# Fitting a minibinder to a VOC domain protein from Terriglobia

The most distinctive residue at this site was a tyrosine on one of the target's helices, with two helices of the binder gathered around its ring. The target was a VOC domain-containing protein from Terriglobia, possibly a single domain of it, and the binder was a 72-residue minibinder.

Target sequence: MFIYKGFDHIALVTKNLANMKKFYLEGLGLPLESEGKAKAGYTVITLRAGDAVLDLFEAGPTNPAPSANLSEEHFCLRATGSSIYDVIATLKRKGLDPTQAEVNNGAAGKGLSIFIRDPDGNKIEIKVD

Starting binder: SDEELEQFEANLERAKEALKQLKEIVGENPTKLQTDLVHMLAMRILEKHKNNISDEELVRRVAEEYKRKYQQ

Folding the sequences together gives this model.
């Protein structure tokens, strides 16, 4: 018998690797864990998100970018140590445009969260517990 | 812009002050959720009125909406 421990990683394939790296690393503050080459020579950027990581794969002929972004489908980063309004202020100071705070459910129950779009247009939720 | 951010931060301070005036509704030690809801309502009301609303009226409107939505 085995038990799942949680999400291990999220993988995104992108034609905009430099902008995507900047958004998640500098914009959202996810620490850079590694930067390297995949087997076919394409760059892979790995960013730390608690017990999981976010992998950004450079798109190429054998690893094409998706035909559509995550317009309504999304993943959520759970943050702690600040209020949602401190998070909003921080993102606005960096020139980003988060949505207004809303009440949403999540793994830690009901709480406030916001949404933001990455450079590829993917919908990202940030929820503070 | 710097001006928009300064206004956002000023509004947040007004929202925090409004919470202090709502102790009869949320108690002396509100939960994190109660605190967040009051701040959210205050921020929304301030935005709707383009910050052209007194603190007294802000408190009254936050109280009214909080009771209607969350104390049924």

All the structures and outcomes here were computed from models of the interface, and none was measured.

That tyrosine was Tyr85. Binder helix 1 lay along the same target helix, reaching Ile88, Ala89, Lys92 and Arg93. Binder helix 2 ran past Tyr85 and across the target's strands at Val103, Lys110 and Leu112. Each mutant was built on and compared with the template, meaning the best design up to that point, beginning with the starting binder.

## The middle of helix 2 and the start of helix 1

Leu37Trp with Met43Ile reduced predicted binding. On helix 2, Leu37 had only grazed the target's Val103, and the much larger tryptophan merely brushed Val103, Lys110 and Leu112. Ile43 stayed against Tyr85 as the methionine had, and the binder's Met40 also reached that ring. The added bulk bought no close packing, though either substitution could have caused the decline.

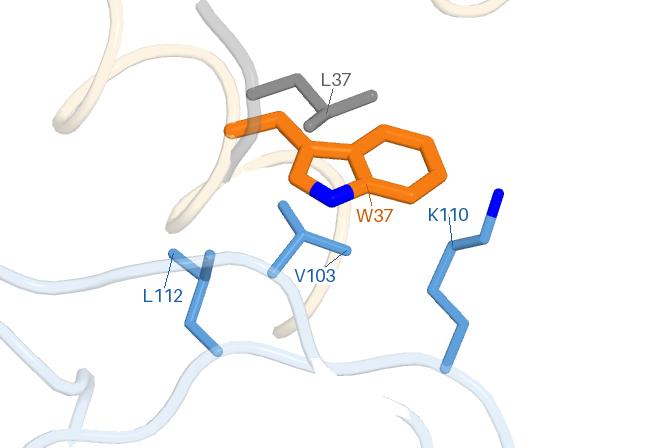
Leu37Trp beside target Val103, Lys110 and Leu112, with the old side chain in gray, the new one in orange and target residues in blue. Throughout, dashed lines are the polar contacts of just the one model drawn; the description keeps to bonds found in a majority of the models.

The mutant carrying Leu37Ala and Arg44Asp was expected to be a weaker binder. Arg44 had hydrogen-bonded to the backbone of Ala101 in a target loop, which a short, acidic aspartate could not reproduce. Ala37 lost the light touch on Val103, and the binder's Met40 came off that valine too. Shortening both side chains probably left this stretch of helix 2 less well supported.

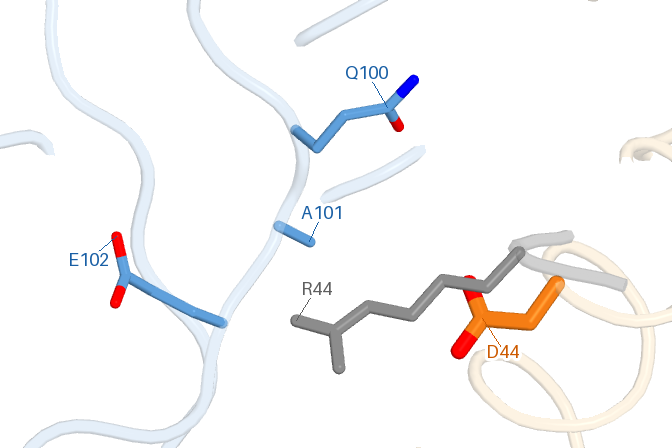
Arg44Asp near target Gln100, Ala101 and Glu102.

Leu5Lys together with Leu37Phe was less likely to bind, by the model. Leu5, on helix 1, had rested against the target's Lys92 and Arg93, while Leu37 had skimmed Val103. The mutant could not be placed reliably, so its contacts were unknown. A lysine beside two basic residues might be repelled, but the phenylalanine could also have contributed.

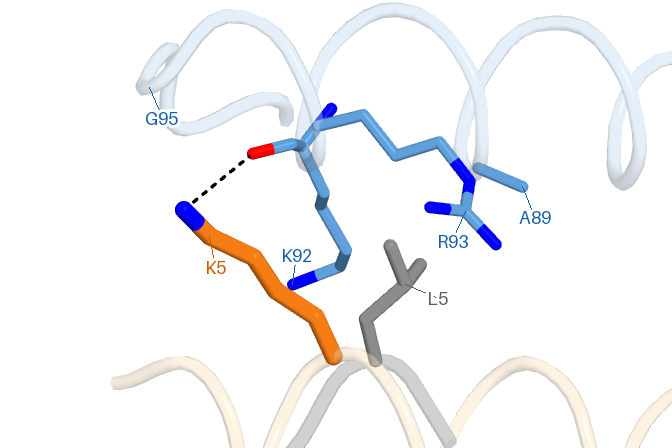
Leu5Lys with target Ala89, Lys92, Arg93 and Gly95.

## The strands around Leu112

Leu33Tyr improved predicted binding. Near the start of helix 2, the leucine had leaned on the target's Lys110, whereas the tyrosine spread across Lys110, Gly111 and Leu112. Glycine has no side chain and leaves the strand backbone exposed, which plausibly suited a flat ring. The binder's Lys32 also gained a hydrogen bond to the Ser82 backbone, and Met40 settled against Tyr85. This mutant became the template.

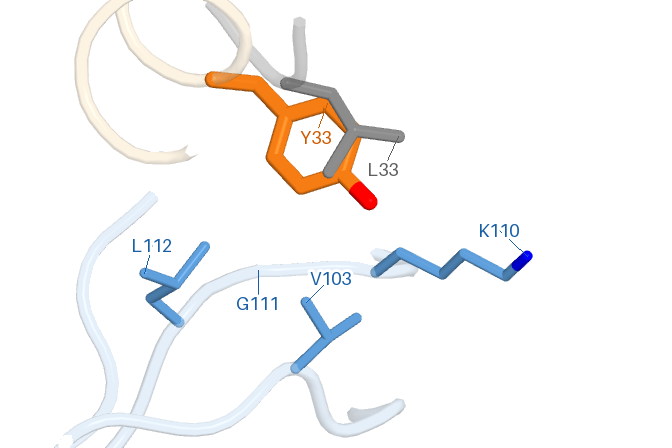
Leu33Tyr over target Val103, Lys110, Gly111 and Leu112.

With Asp36Arg and Leu37Glu, the predicted effect was strongly negative. In the template, Asp36 sat against the target's Ser83 and Leu112 and hydrogen-bonded to the Ile84 backbone, and Leu37 lightly met Val103 and Leu112. The model found no dependable arrangement for the mutant. Arginine may have been too large and unable to accept that hydrogen bond, and glutamate would have brought charge to a greasy patch.

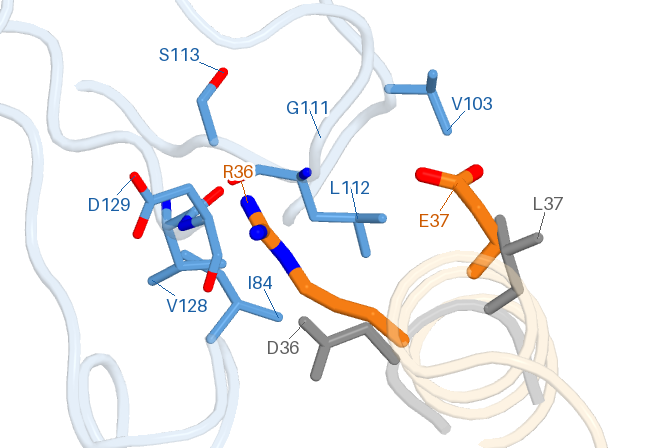
Asp36Arg and Leu37Glu, laid onto the template's pose, near target Ile84, Val103, Gly111, Leu112, Ser113, Val128 and Asp129.

## Helix 1 and the face around Tyr85

Leu5Met plus Glu9Leu left predicted binding essentially unchanged. Met5 kept the leucine's contacts with the target's Lys92 and Arg93 and added Ala89. Leu9 gave up the salt bridge to Arg93 and only skimmed that residue and Ala89. Elsewhere in the binder, Met40 shifted from Tyr85 toward Glu102, and Lys16 lost a salt bridge that it made with Asp86 in the template. Gains and losses may have cancelled, or the exposed salt bridges may have been worth little. The template was kept.

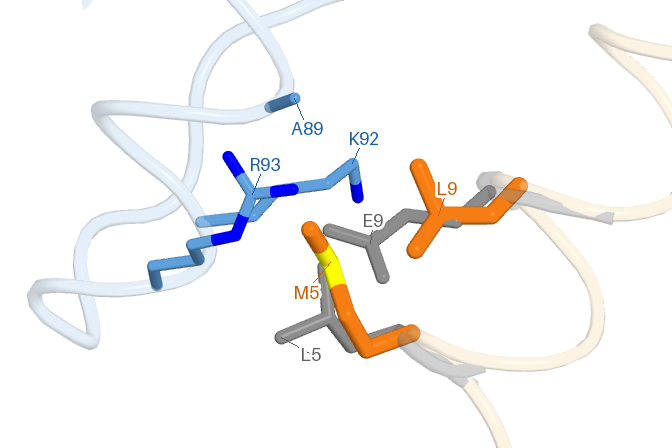
Leu5Met and Glu9Leu facing target Ala89, Lys92 and Arg93.

Leu5Glu on its own was expected to give a weaker binder. An acid beside the target's Lys92 and Arg93 might look attractive, but the glutamate formed no salt bridge and made only glancing contact. Lysine and arginine have long hydrocarbon stems, and the leucine had probably been using those as a nonpolar surface. That reading also fitted the methionine and lysine mutants.

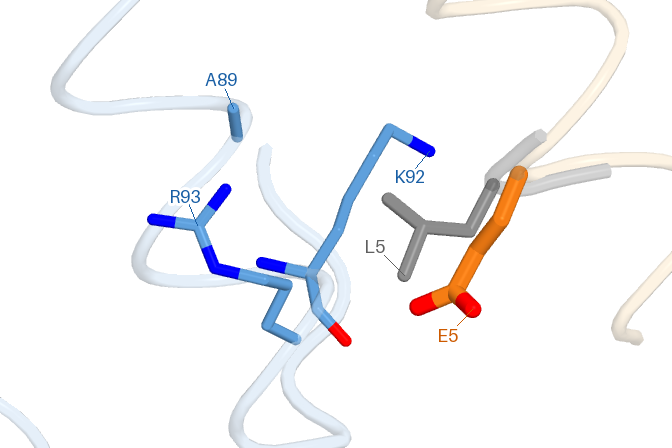
Leu5Glu next to target Ala89, Lys92 and Arg93.

Combining Lys16Asn and Met43Trp made binding much less likely, by the model. Asn16, shorter and uncharged, lost the salt bridge to the target's Asp86. Trp43 still lay against Tyr85, but the binder's Tyr33 left Leu112 and Lys32 lost a hydrogen bond to the Asp129 backbone. The previous paired mutant had lost the same salt bridge without a net cost, so the bulky indole may have displaced helix 2, although it was not tested alone.

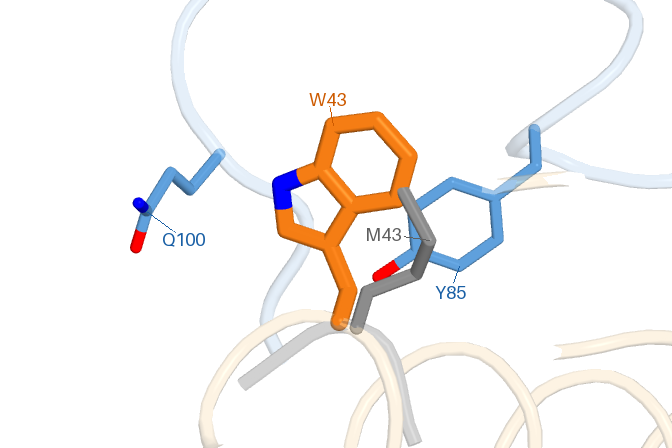
Met43Trp beside target Tyr85 and Gln100.

Phe8Tyr sharply reduced predicted binding. Phe8 had nestled among the target's Tyr85, Ile88, Ala89 and Lys92. The tyrosine kept the last three and hydrogen-bonded to the Tyr85 backbone, but no longer packed against that residue. Helix 2 gained some contacts, while the binder lost its links from Lys16 to Asp86, Lys32 to Ser82 and Tyr33 to Gly111. A single hydroxyl seemed enough to upset the fit in this largely nonpolar hollow, even with a hydrogen bond to show for it.

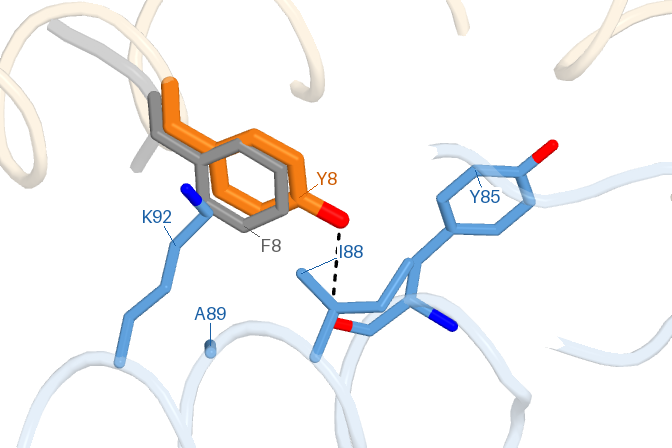
Phe8Tyr among target Tyr85, Ile88, Ala89 and Lys92.

The Leu12Val and Arg44Phe mutant was expected to be a far weaker binder. Leu12 had flanked the target's Tyr85, and Arg44 had bonded to the Ala101 backbone. No trustworthy pose emerged. Valine has less reach than leucine and is less comfortable in a helix, and a phenylalanine side chain cannot donate a hydrogen bond, so both were plausible causes.

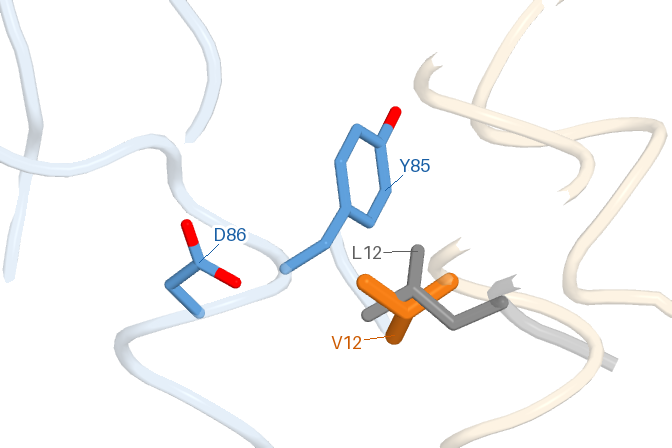
Leu12Val near target Tyr85 and Asp86.

For Phe8Gln, the predicted effect was large and negative. The glutamine made only faint contact with Tyr85, Ile88, Ala89 and Lys92, the target residues that had held the ring. The binder's Met40 picked up contacts, but Lys16 lost Asp86, Lys32 lost Ser82 and Tyr33 lost Leu112. Taken with the tyrosine result, this suggested that the hollow needed a side chain both large and nonpolar.

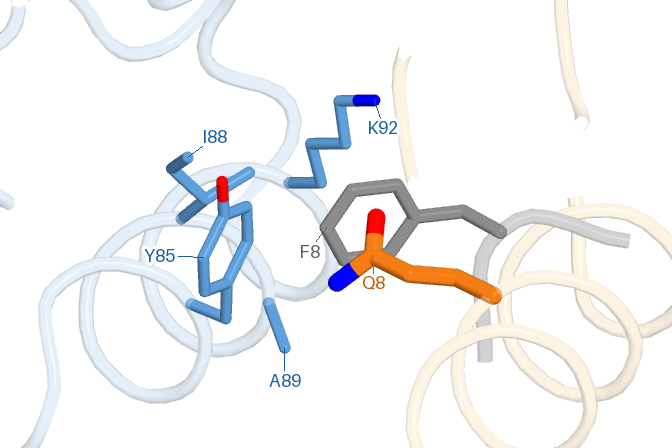
Phe8Gln with target Tyr85, Ile88, Ala89 and Lys92.

## The Ser83 loop and the neighboring strands

Thr35Ile with His39Tyr was more likely to bind, by the model. Neither threonine nor isoleucine at binder position 35 made lasting contact with the target. Tyr39 lay against Tyr85 as the histidine had, and Asp36 gained a hydrogen bond to Ser83, while Lys16 lost Asp86 and Lys32 let go of Ser82 and Asp129. The larger ring may have fitted Tyr85 better, or the isoleucine may have steadied the binder itself, but the contacts did not settle it. Both substitutions entered the template.

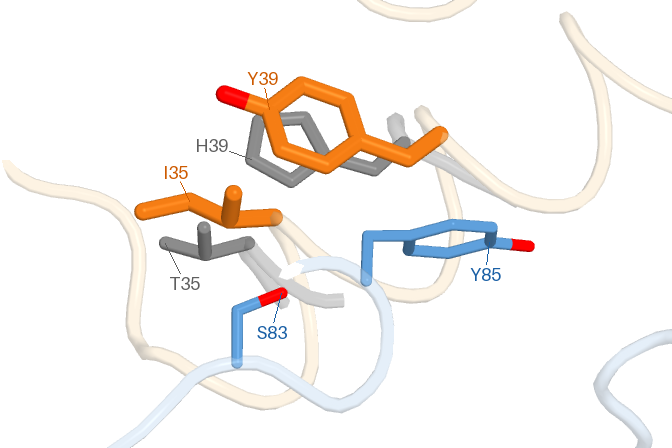
His39Tyr and Thr35Ile near target Ser83 and Tyr85.

Predicted binding improved with Lys32Met and Lys69Arg. Lys32 by then only brushed the target's Gly81, whereas methionine lay against Ser82, Ser83 and Asp129. The binder's Tyr33 extended to Val103, Tyr39 reached Ser83, and the salt bridge from Lys16 to Asp86 returned. Position 69, on helix 3, stayed clear of the target with either residue. A flexible, uncharged side chain settling onto the loops was the likelier explanation, though it was not isolated. The pair was carried forward.

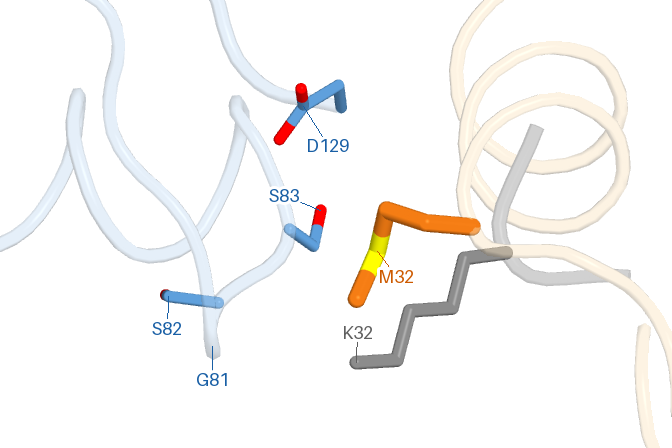
Lys32Met beside target Gly81, Ser82, Ser83 and Asp129.

Tyr33Arg and Tyr39Met together gave a much weaker expected binder. Arg33 traded the ring's broad cover of the target's Val103, Lys110, Gly111 and Leu112 for a hydrogen bond to the Lys110 backbone. Met39 held Tyr85 but lost Ser83. The binder's Leu37 and Met40 gained contacts, but Phe8 came away from Tyr85 and Lys16 from Asp86. Removing both rings apparently cost more packing than the new contacts could repay.

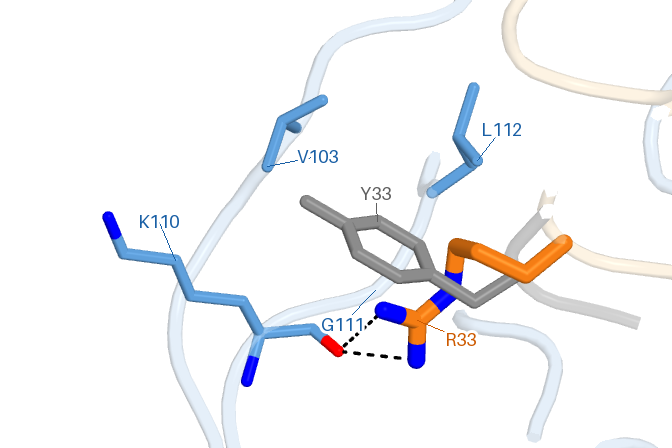
Tyr33Arg over target Val103, Lys110, Gly111 and Leu112.

Tyr33Phe made no real difference to predicted binding. Phenylalanine covered the same target residues, Val103, Lys110, Gly111 and Leu112, which implied that the ring did the work. A hydroxyl was optional here, in contrast to its cost at position 8. The template retained the tyrosine.

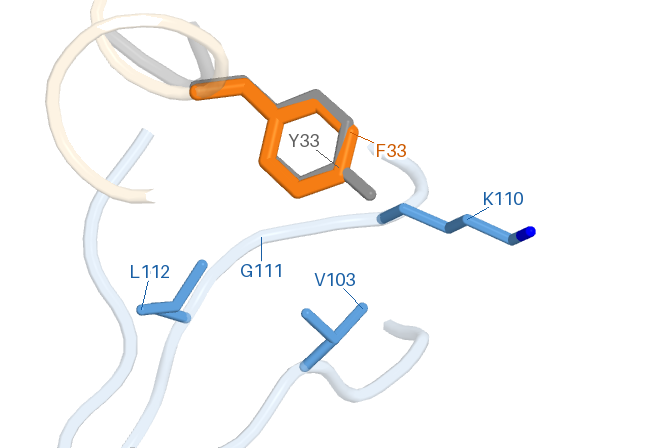
Tyr33Phe against target Val103, Lys110, Gly111 and Leu112.

Met32Asn paired with Tyr33Val had a negative predicted effect. Asn32 lost the target's Ser82 and Ser83 and only grazed Asp129. Val33 lost Val103 and Leu112 and scarcely reached Lys110 and Gly111. Both replacements seemed too short to span the gap, so being nonpolar was probably not sufficient at position 33.

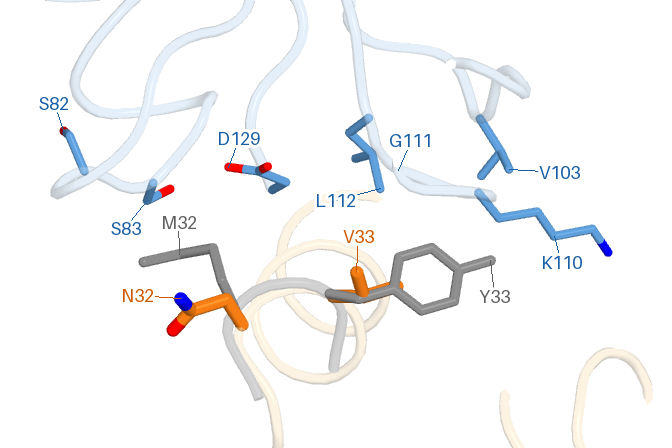
Tyr33Val and Met32Asn with target Ser82, Ser83, Val103, Lys110, Gly111, Leu112 and Asp129.

## Acidic side chains facing Arg93, Gln100 and Ile84

Glu9Lys with Glu47Leu was about as likely to bind as the template, by the model. Lys9 lost the salt bridge to the target's Arg93, and Leu47 replaced a hydrogen bond to Gln100 with a light touch. The binder's Met40 gained contacts with Tyr85 and Glu102, while Lys16, Met32 and Tyr33 lost Asp86, Ser82 and Val103, respectively. Polar pairs at the rim compete with water, which may explain why these were dispensable. Neither substitution was kept.

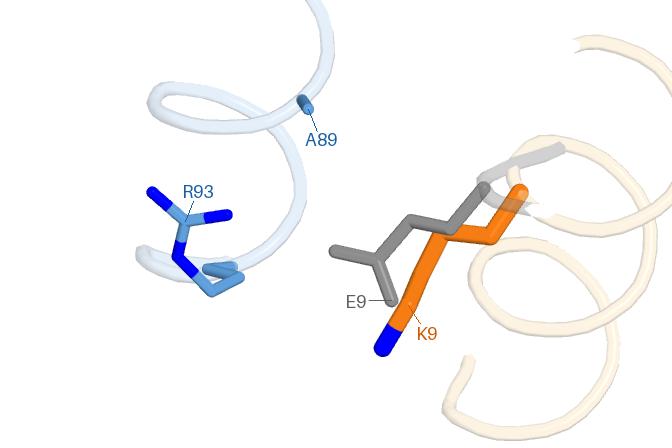
Glu9Lys near target Ala89 and Arg93.

Asp36Glu reduced predicted binding. The glutamate kept the hydrogen bond to the target's Ile84 backbone and stayed against Ser83 and Leu112, but lost the hydrogen bond to Ser83 and the close packing with Ile84. The binder's Met32 also lost Ser82 and Ser83, and Tyr33 lost Leu112. With the charge unchanged, the extra methylene had probably pushed this end of helix 2 outward.

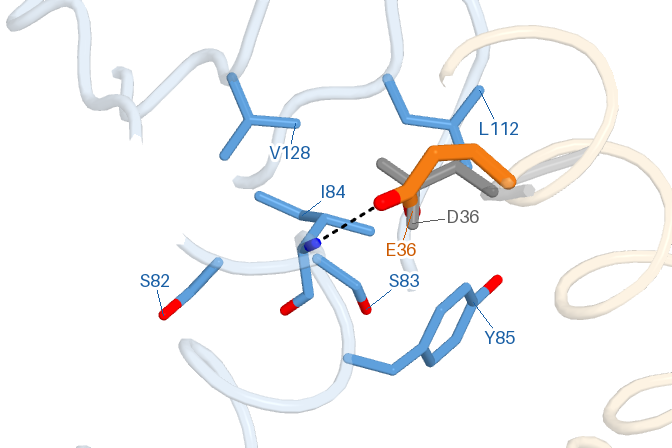
Asp36Glu among target Ser82, Ser83, Ile84, Tyr85, Leu112 and Val128.

## What the site asked of a binder

The best design carried Lys32Met, Leu33Tyr, Thr35Ile, His39Tyr and Lys69Arg. It was expected to be a far stronger binder than the starting design, and its interface was modelled with confidence.

Final binder: SDEELEQFEANLERAKEALKQLKEIVGENPTMYQIDLVYMLAMRILEKHKNNISDEELVRRVAEEYKRRYQQ

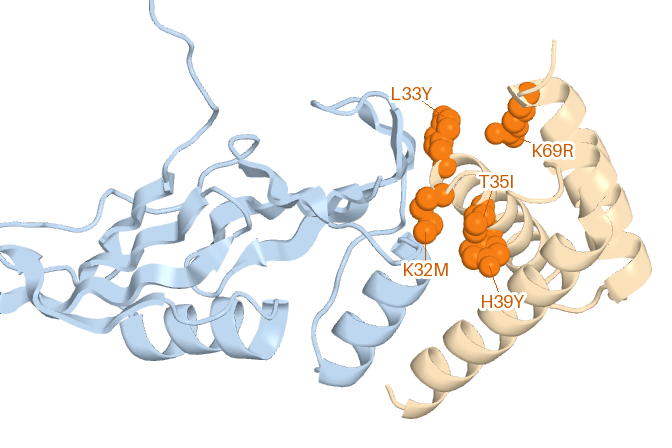
The whole final complex, with the target in pale blue, the binder in pale orange and the side chains that differ from the start as orange spheres.

The predictions favored enclosing the target's Tyr85 with the binder's Phe8, Leu12, Tyr39, Met40 and Met43. Phe8 had the clearest support, since both single substitutions were very costly. Leu12 and Met43 were changed only in pairs, and Met40 never. Position 5 did best with a nonpolar side chain, leucine or possibly methionine, against the stems of Lys92 and Arg93.

At the start of helix 2, the model preferred tyrosine or phenylalanine at 33 to cover the strands around Gly111, and a short aspartate at 36 to bond with Ser83 and the Ile84 backbone. Methionine at 32 appeared to suit the adjacent loops. The rim contacts from Glu9 and Glu47 looked negotiable, and the salt bridge from Lys16 came and went.

The predictions argued against polar groups at 8, charge at 5, small or charged residues at 33 and longer side chains at 36. Every mutant that altered Leu37, Met43 or Arg44 also fared worse, but always alongside another substitution, so those called for caution. Above all, they disfavored trading close packing for a new hydrogen bond.